Substitutions in a nanobody against an archaeal YbjN domain-containing protein

The target was a YbjN domain-containing protein from a Thorarchaeota archaeon, possibly just one domain of it: MESEQIRTWLELMRLPYEYDEETRTYVTTYDIEGRSVRVLISPNKPEWIKVRVRLGRIDKIPEENQLSVLREMLVQNFELDDVTFSMDDNGVLYSENDIPRSSNLENFHSEMTAVVLGSLTFVREIGPKYGLDEKDLFE

The starting binder was this nanobody, numbered sequentially rather than by an antibody scheme: EVQLVESGGGLVQAGGSLRLSCVASGITSNLDNAAWYRQPPGNERDWVATIYKEYTLYADSVKGRFTVSRDNAKNTLYLQMNSLEPEDTATYYCWDHKTKIWGQGTLVTVSS

Every structure and outcome below reflects how a structure prediction model saw the interface, and none was measured in a lab.

Step 1. Asparagine in place of Lys98, in the binder's CDR3, likely had no effect on binding, according to the model. The lysine had formed a salt bridge with Asp81 in a target loop, which the shorter, uncharged asparagine only grazed. The binder's His97 also lost its packing against target Asp82 and its hydrogen bond to target Ser110. These losses were tolerated, suggesting that the salt bridge contributed little here. The starting design remained the incumbent, the best design so far.

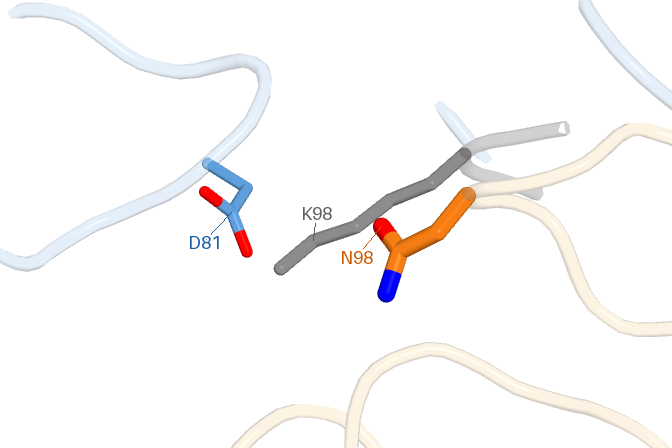
Asparagine in place of binder Lys98 near target Asp81, with the old side chain gray, the new one orange and target residues blue, as in all the close-ups. Throughout, dashed lines are the polar contacts of just the one model drawn; the text goes by what most predictions agree on, which may be fewer bonds.

Step 2. I would call alanine in place of Lys100, also in CDR3, a loser for predicted binding. The lysine had only brushed the target's Asn107, yet with alanine the model could not place the binder with confidence. So slight a contact did not explain the result, although losing a positive charge near an acidic surface may have mattered. Lys100 stayed.

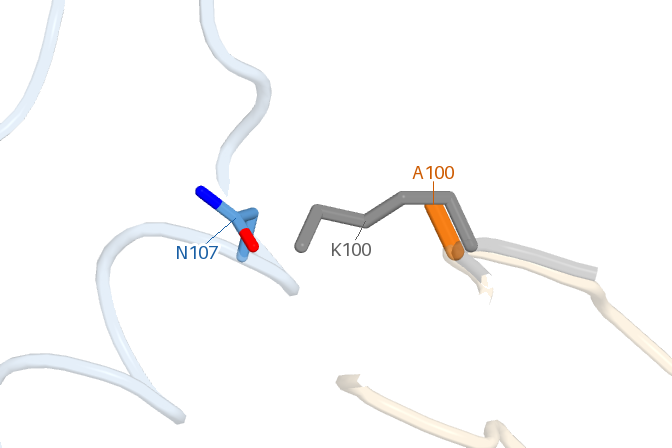
Alanine in place of binder Lys100, shown with target Asn107.

Step 3. Histidine in place of Tyr55, in CDR2, was expected to leave binding about as it was. The tyrosine had lain against Leu117, Leu120 and Arg124 on a target helix. Histidine, a smaller and more polar ring, kept that packing and added a hydrogen bond to target Glu33, while the salt bridge between binder Lys98 and target Asp81 disappeared. Gain and loss may have offset each other, and the incumbent stood.

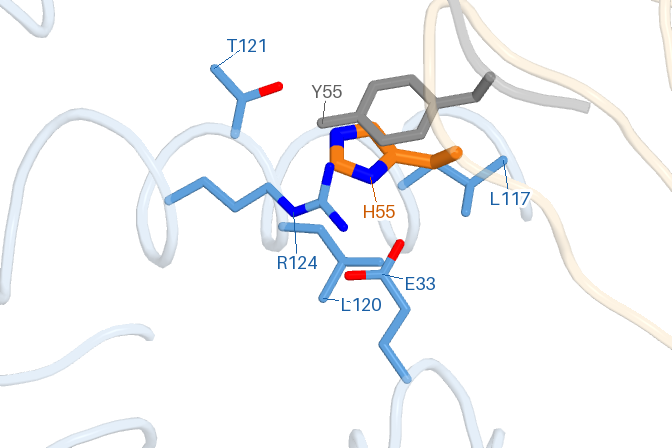
Histidine in place of binder Tyr55, shown with target Glu33, Leu117, Leu120, Thr121 and Arg124.

Step 4. Tyrosine in place of Lys98 left the binder's predicted hold on the target much as it was. Instead of a salt bridge, the tyrosine made a hydrogen bond to target Asp81 and packed against it, and binder Trp95 gained contact with target Glu106. Taken with step 1, this suggested that position 98 did not need a positive charge in the starting design. The substitution was not kept.

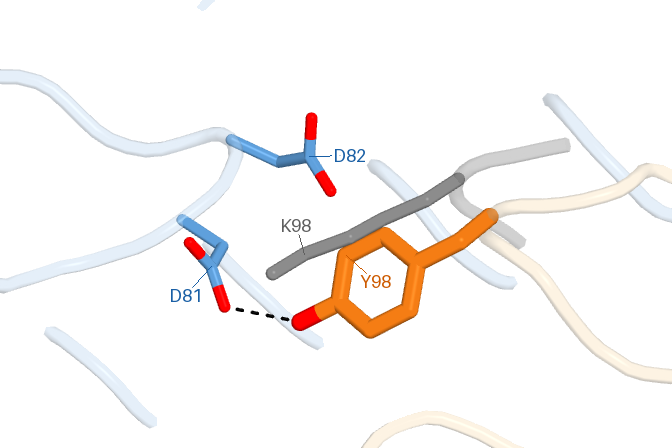
Tyrosine in place of binder Lys98, shown with target Asp81 and Asp82.

Step 5. Next came phenylalanine in place of Tyr55 together with arginine in place of His97, and this variant was predicted to bind worse. No reliable arrangement of the complex emerged. Phenylalanine removed the hydroxyl from the ring that had rested on the target helix. Arginine put a long side chain where the CDR3 histidine had hydrogen-bonded to target Asp82 and Ser110 and packed against them and Glu111. Either could have been responsible, and both were dropped.

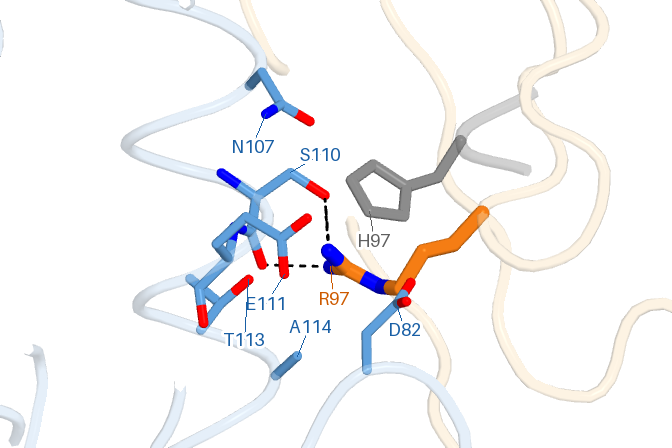
Arginine in place of binder His97, shown with target Asp82, Asn107, Ser110, Glu111, Thr113 and Ala114.

Step 6. From what the model said, serine in place of His97 likely enhanced binding. Serine kept the hydrogen bond to target Ser110 but gave up the bond to Asp82 and all of the histidine's packing. The contacts alone therefore did not account for the gain. Perhaps, in this pose, a small polar residue sat more easily between the target's acidic loop and its helix. The Ser97 design became the incumbent.

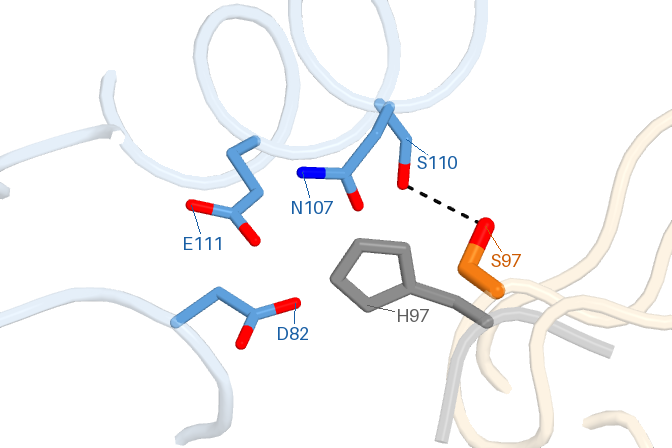
Serine in place of binder His97, shown with target Asp82, Asn107, Ser110 and Glu111.

Step 7. I would call histidine in place of Tyr52, combined with asparagine in place of Lys98, a heavy loser for predicted binding. The model settled on no convincing pose. Tyr52, in CDR2, had hydrogen-bonded to the backbone of target Asp81 and packed against Asp81, Ala114 and Leu117, linking loop and helix, while Lys98 had paired with the charge of Asp81. Asn98 had been harmless in step 1, which cast suspicion on His52. That was a different background, however, and disturbing both partners of Asp81 at once could also have been the cause. Neither substitution was kept.

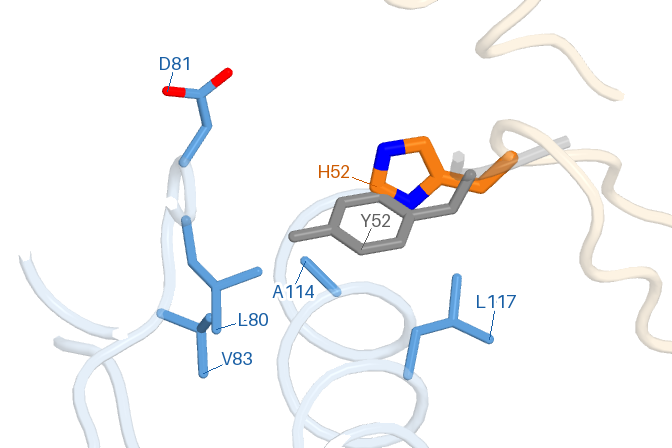
Histidine in place of binder Tyr52, shown with target Leu80, Asp81, Val83, Ala114 and Leu117.

Step 8. Methionine in place of Tyr52 was expected to weaken binding. Here too the binder's placement was uncertain, so no new contacts could be read. Methionine is hydrophobic and flexible, but it has neither a flat ring nor a hydroxyl to offer the backbone of target Asp81. This incumbent seemed to depend on one or both of those features, and it was retained.

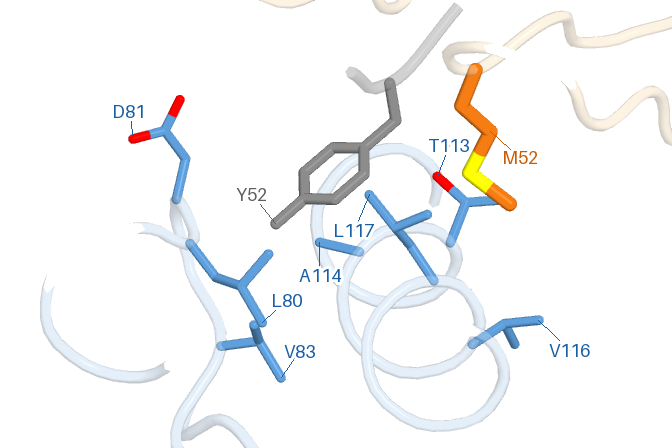
Methionine in place of binder Tyr52, shown with target Leu80, Asp81, Val83, Thr113, Ala114, Val116 and Leu117.

Step 9. Lysine in place of Glu54 and tyrosine in place of Leu57, both in CDR2, left the predicted hold tighter than the incumbent's. The glutamate had scarcely reached target Arg124, whereas the lysine formed a salt bridge with Glu125. The leucine had packed on target Tyr30 and Ile32, and the larger tyrosine kept these contacts while extending to Leu117. Binder Thr50 gained packing on target Thr113, as did Lys98 on target Asp81, though binder Tyr55 lost a hydrogen bond to the backbone of target Thr121. Charge pairing and broader hydrophobic coverage were both plausible causes, and their shares could not be separated. Both substitutions were carried forward.

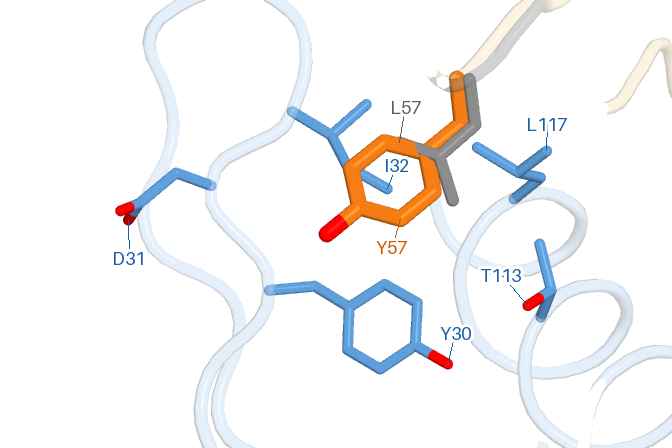
Tyrosine in place of binder Leu57, shown with target Tyr30, Asp31, Ile32, Thr113 and Leu117.

Step 10. As for the variant with tyrosine in place of Lys100, it was predicted to bind far worse. By now the lysine was making a hydrogen bond to target Asn107 and a salt bridge with Glu111, and without it the model found no dependable pose. Since both small alanine and bulky tyrosine had fared badly here, the lysine's positive charge on a long, flexible chain was probably what counted. The incumbent was unchanged.

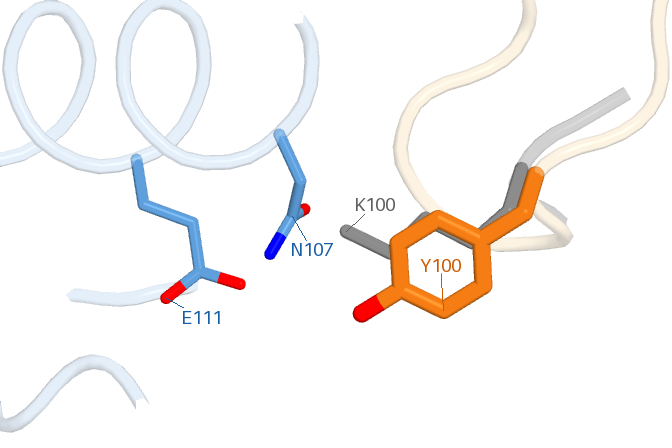
Tyrosine in place of binder Lys100, shown with target Asn107 and Glu111.

Step 11. By the model's account, glutamate in place of Tyr58, in CDR2, likely enhanced binding. Neither side chain made steady contact with the target, so any effect was presumably indirect. Binder Tyr52 gained packing on target Val83, Tyr55 a hydrogen bond to target Glu125, and Tyr57 a hydrogen bond to the backbone of target Asp31. Meanwhile, binder Lys53 and Lys98 stopped packing on target Leu80 and Asp81, respectively. The substitution may have adjusted how CDR2 sat, and it joined the incumbent.

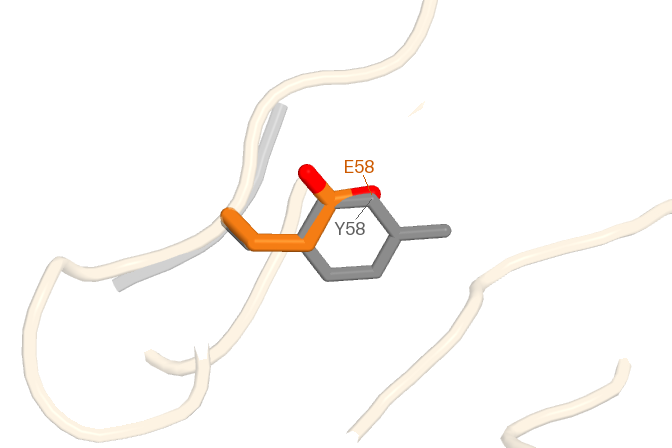
Glutamate in place of binder Tyr58, with no target residue near enough to be drawn.

Step 12. I would call histidine in place of Tyr55, tried on this newer incumbent, a loser for predicted binding by a wide margin. Histidine still packed on target Leu117, Leu120 and Arg124, but it hydrogen-bonded to Glu33 and Thr121 instead of Glu125. The contacts that binder Tyr52 and Tyr57 had just gained vanished, as did the packing of binder Trp95 on target Glu106. The same substitution had been neutral in step 3, so the tyrosine had apparently become important as its neighbors changed. It stayed.

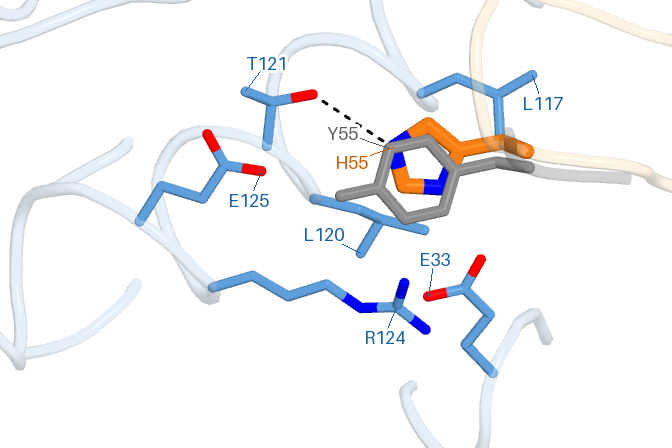
Histidine in place of binder Tyr55, shown with target Glu33, Leu117, Leu120, Thr121, Arg124 and Glu125.

Step 13. Isoleucine in place of Tyr55 was expected to weaken binding greatly. It packed on the same helix residues, but its side chain could not hydrogen-bond to target Glu125. Binder Lys54 also lost its salt bridge with Glu125, and binder Tyr52 came away from target Val83 and Gly118. Hydrophobic contact alone seemed insufficient: in this design, the tyrosine's reach to Glu125 probably helped hold all of CDR2 in position. Tyr55 was again retained.

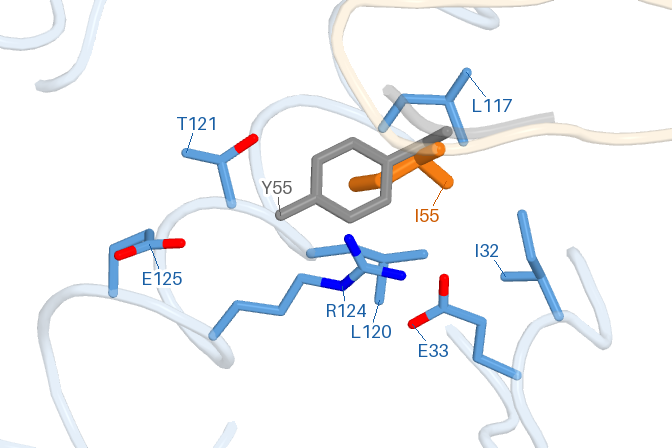
Isoleucine in place of binder Tyr55, shown with target Ile32, Glu33, Leu117, Leu120, Thr121, Arg124 and Glu125.

Step 14. Methionine in place of Tyr52, now on a background with Lys54, Tyr57 and Glu58, left the predicted hold tighter. The tyrosine had packed on target Leu80, Asp81, Val83, Ala114, Leu117 and Gly118 and hydrogen-bonded to the Asp81 backbone. Methionine touched only the two leucines, and the binder shifted on the target. Binder Asn33, in CDR1, gained a hydrogen bond to the backbone of target Glu79 and packing on Asp81. In the framework, Tyr37 moved from target Glu106 to His109, Trp47 left His109, and Asp46 lost a salt bridge with target Arg14. The contrast with step 8 suggested that the altered CDR2 could support a new pose, one that suited a flexible hydrophobic side chain. This design became the incumbent.

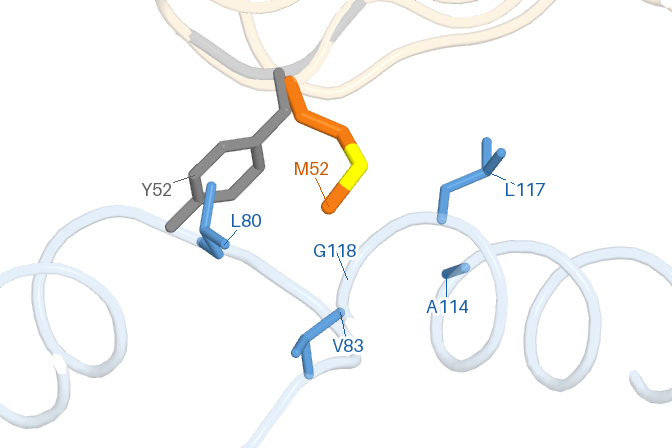
Methionine in place of binder Tyr52, with the old binder laid onto the new pose, shown with target Leu80, Val83, Ala114, Leu117 and Gly118.

Step 15. The variant with histidine in place of Ser97, restoring the original residue, was predicted to bind about the same. In the shifted pose serine had packed on target Asp81, whereas histidine packed on Asp82 and hydrogen-bonded to it. Binder Asn33 gained a hydrogen bond to target Asp81, and binder Asp32 no longer sat close to that like charge. Serine's advantage in step 6 thus appeared specific to the earlier pose, but with nothing gained overall, Ser97 stayed.

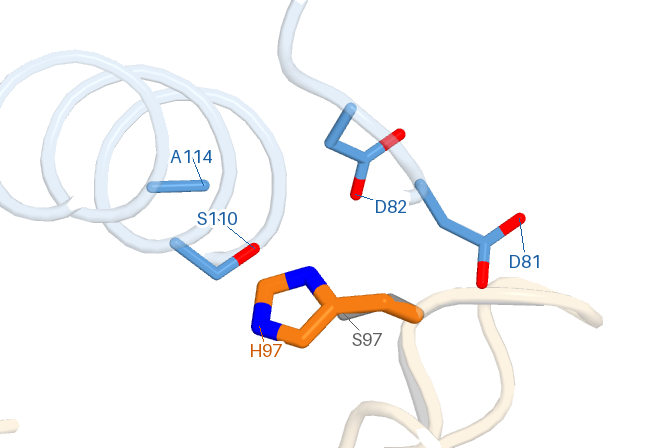
Histidine in place of binder Ser97, shown with target Asp81, Asp82, Ser110 and Ala114.

Step 16. From what the model said, asparagine in place of Asp32 together with histidine in place of Ser97 likely diminished binding severely. Asp32, in CDR1, had sat near target Asp81, an apparent repulsion, and the neutral asparagine made no steady target contact. Histidine packed on target Asp82 and Ala114 without the hydrogen bond seen in step 15, and binder Asn33 lost its bond to the backbone of target Glu79. Because His97 alone had been neutral, the loss pointed to Asn32, by itself or in this pairing. Perhaps the aspartate helped shape CDR1. Neither substitution was kept.

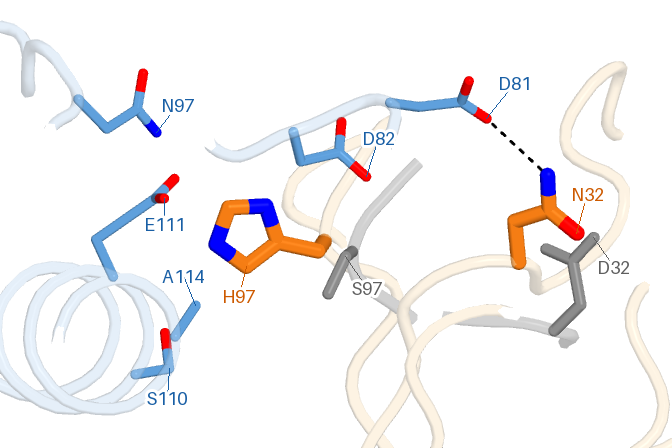
Histidine in place of binder Ser97 and asparagine in place of binder Asp32, shown with target Asp81, Asp82, Asn97, Ser110, Glu111 and Ala114.

The best design overall was that of step 14, carrying Met52, Lys54, Tyr57, Glu58 and Ser97. It was predicted to bind far better than the starting nanobody, and its interface was modelled with confidence.

Its sequence was: EVQLVESGGGLVQAGGSLRLSCVASGITSNLDNAAWYRQPPGNERDWVATIMKKYTYEADSVKGRFTVSRDNAKNTLYLQMNSLEPEDTATYYCWDSKTKIWGQGTLVTVSS

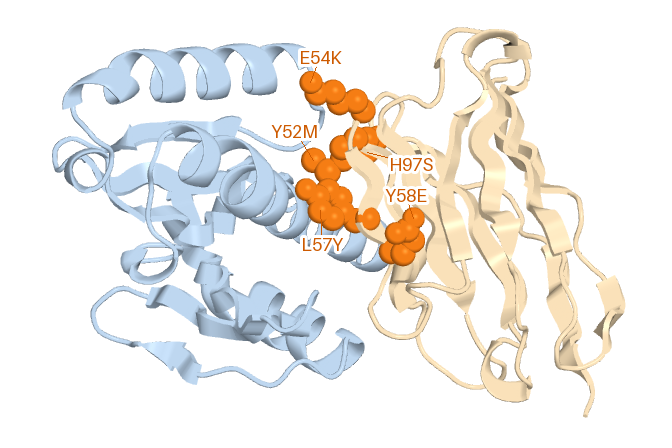
The whole final complex, with the target pale blue, the binder pale orange and the side chains that differ from the start as orange spheres.

Against this target, the predictions favored hydrophobic and aromatic coverage of the helix around Leu117. In the final design, binder Trp47, Thr50, Met52 and Tyr57 all packed on that leucine, and Met52 also reached target Leu80. Binder Tyr57 extended to target Leu120 and Arg124 and hydrogen-bonded to Thr121, while Tyr55 lay against target Thr121 and Glu125. Farther along, the binder's aromatic Tyr37, Trp95 and Trp102 covered target Glu106, Asn107, His109 and Ser110, although those positions were never varied.

Around this core, the predictions favored lysines and hydrogen-bond donors facing the target's acidic residues. Binder Lys100 paired with target Asp82, Lys53 with target Glu79 and Lys63 with target Glu33, and binder Asn33 bonded to the backbone of target Glu79. Binder position 97 accepted serine or histidine in the final pose, and position 98 was permissive in the starting one.

The predictions argued against replacing binder Lys100, against exchanging Tyr55 for histidine or isoleucine once CDR2 had been remodelled, and against neutralizing Asp32, at least alongside His97, merely because it lay near a like charge. They favored methionine at binder position 52 only after its CDR2 neighbors had changed, so each of these preferences belonged to a particular background and pose.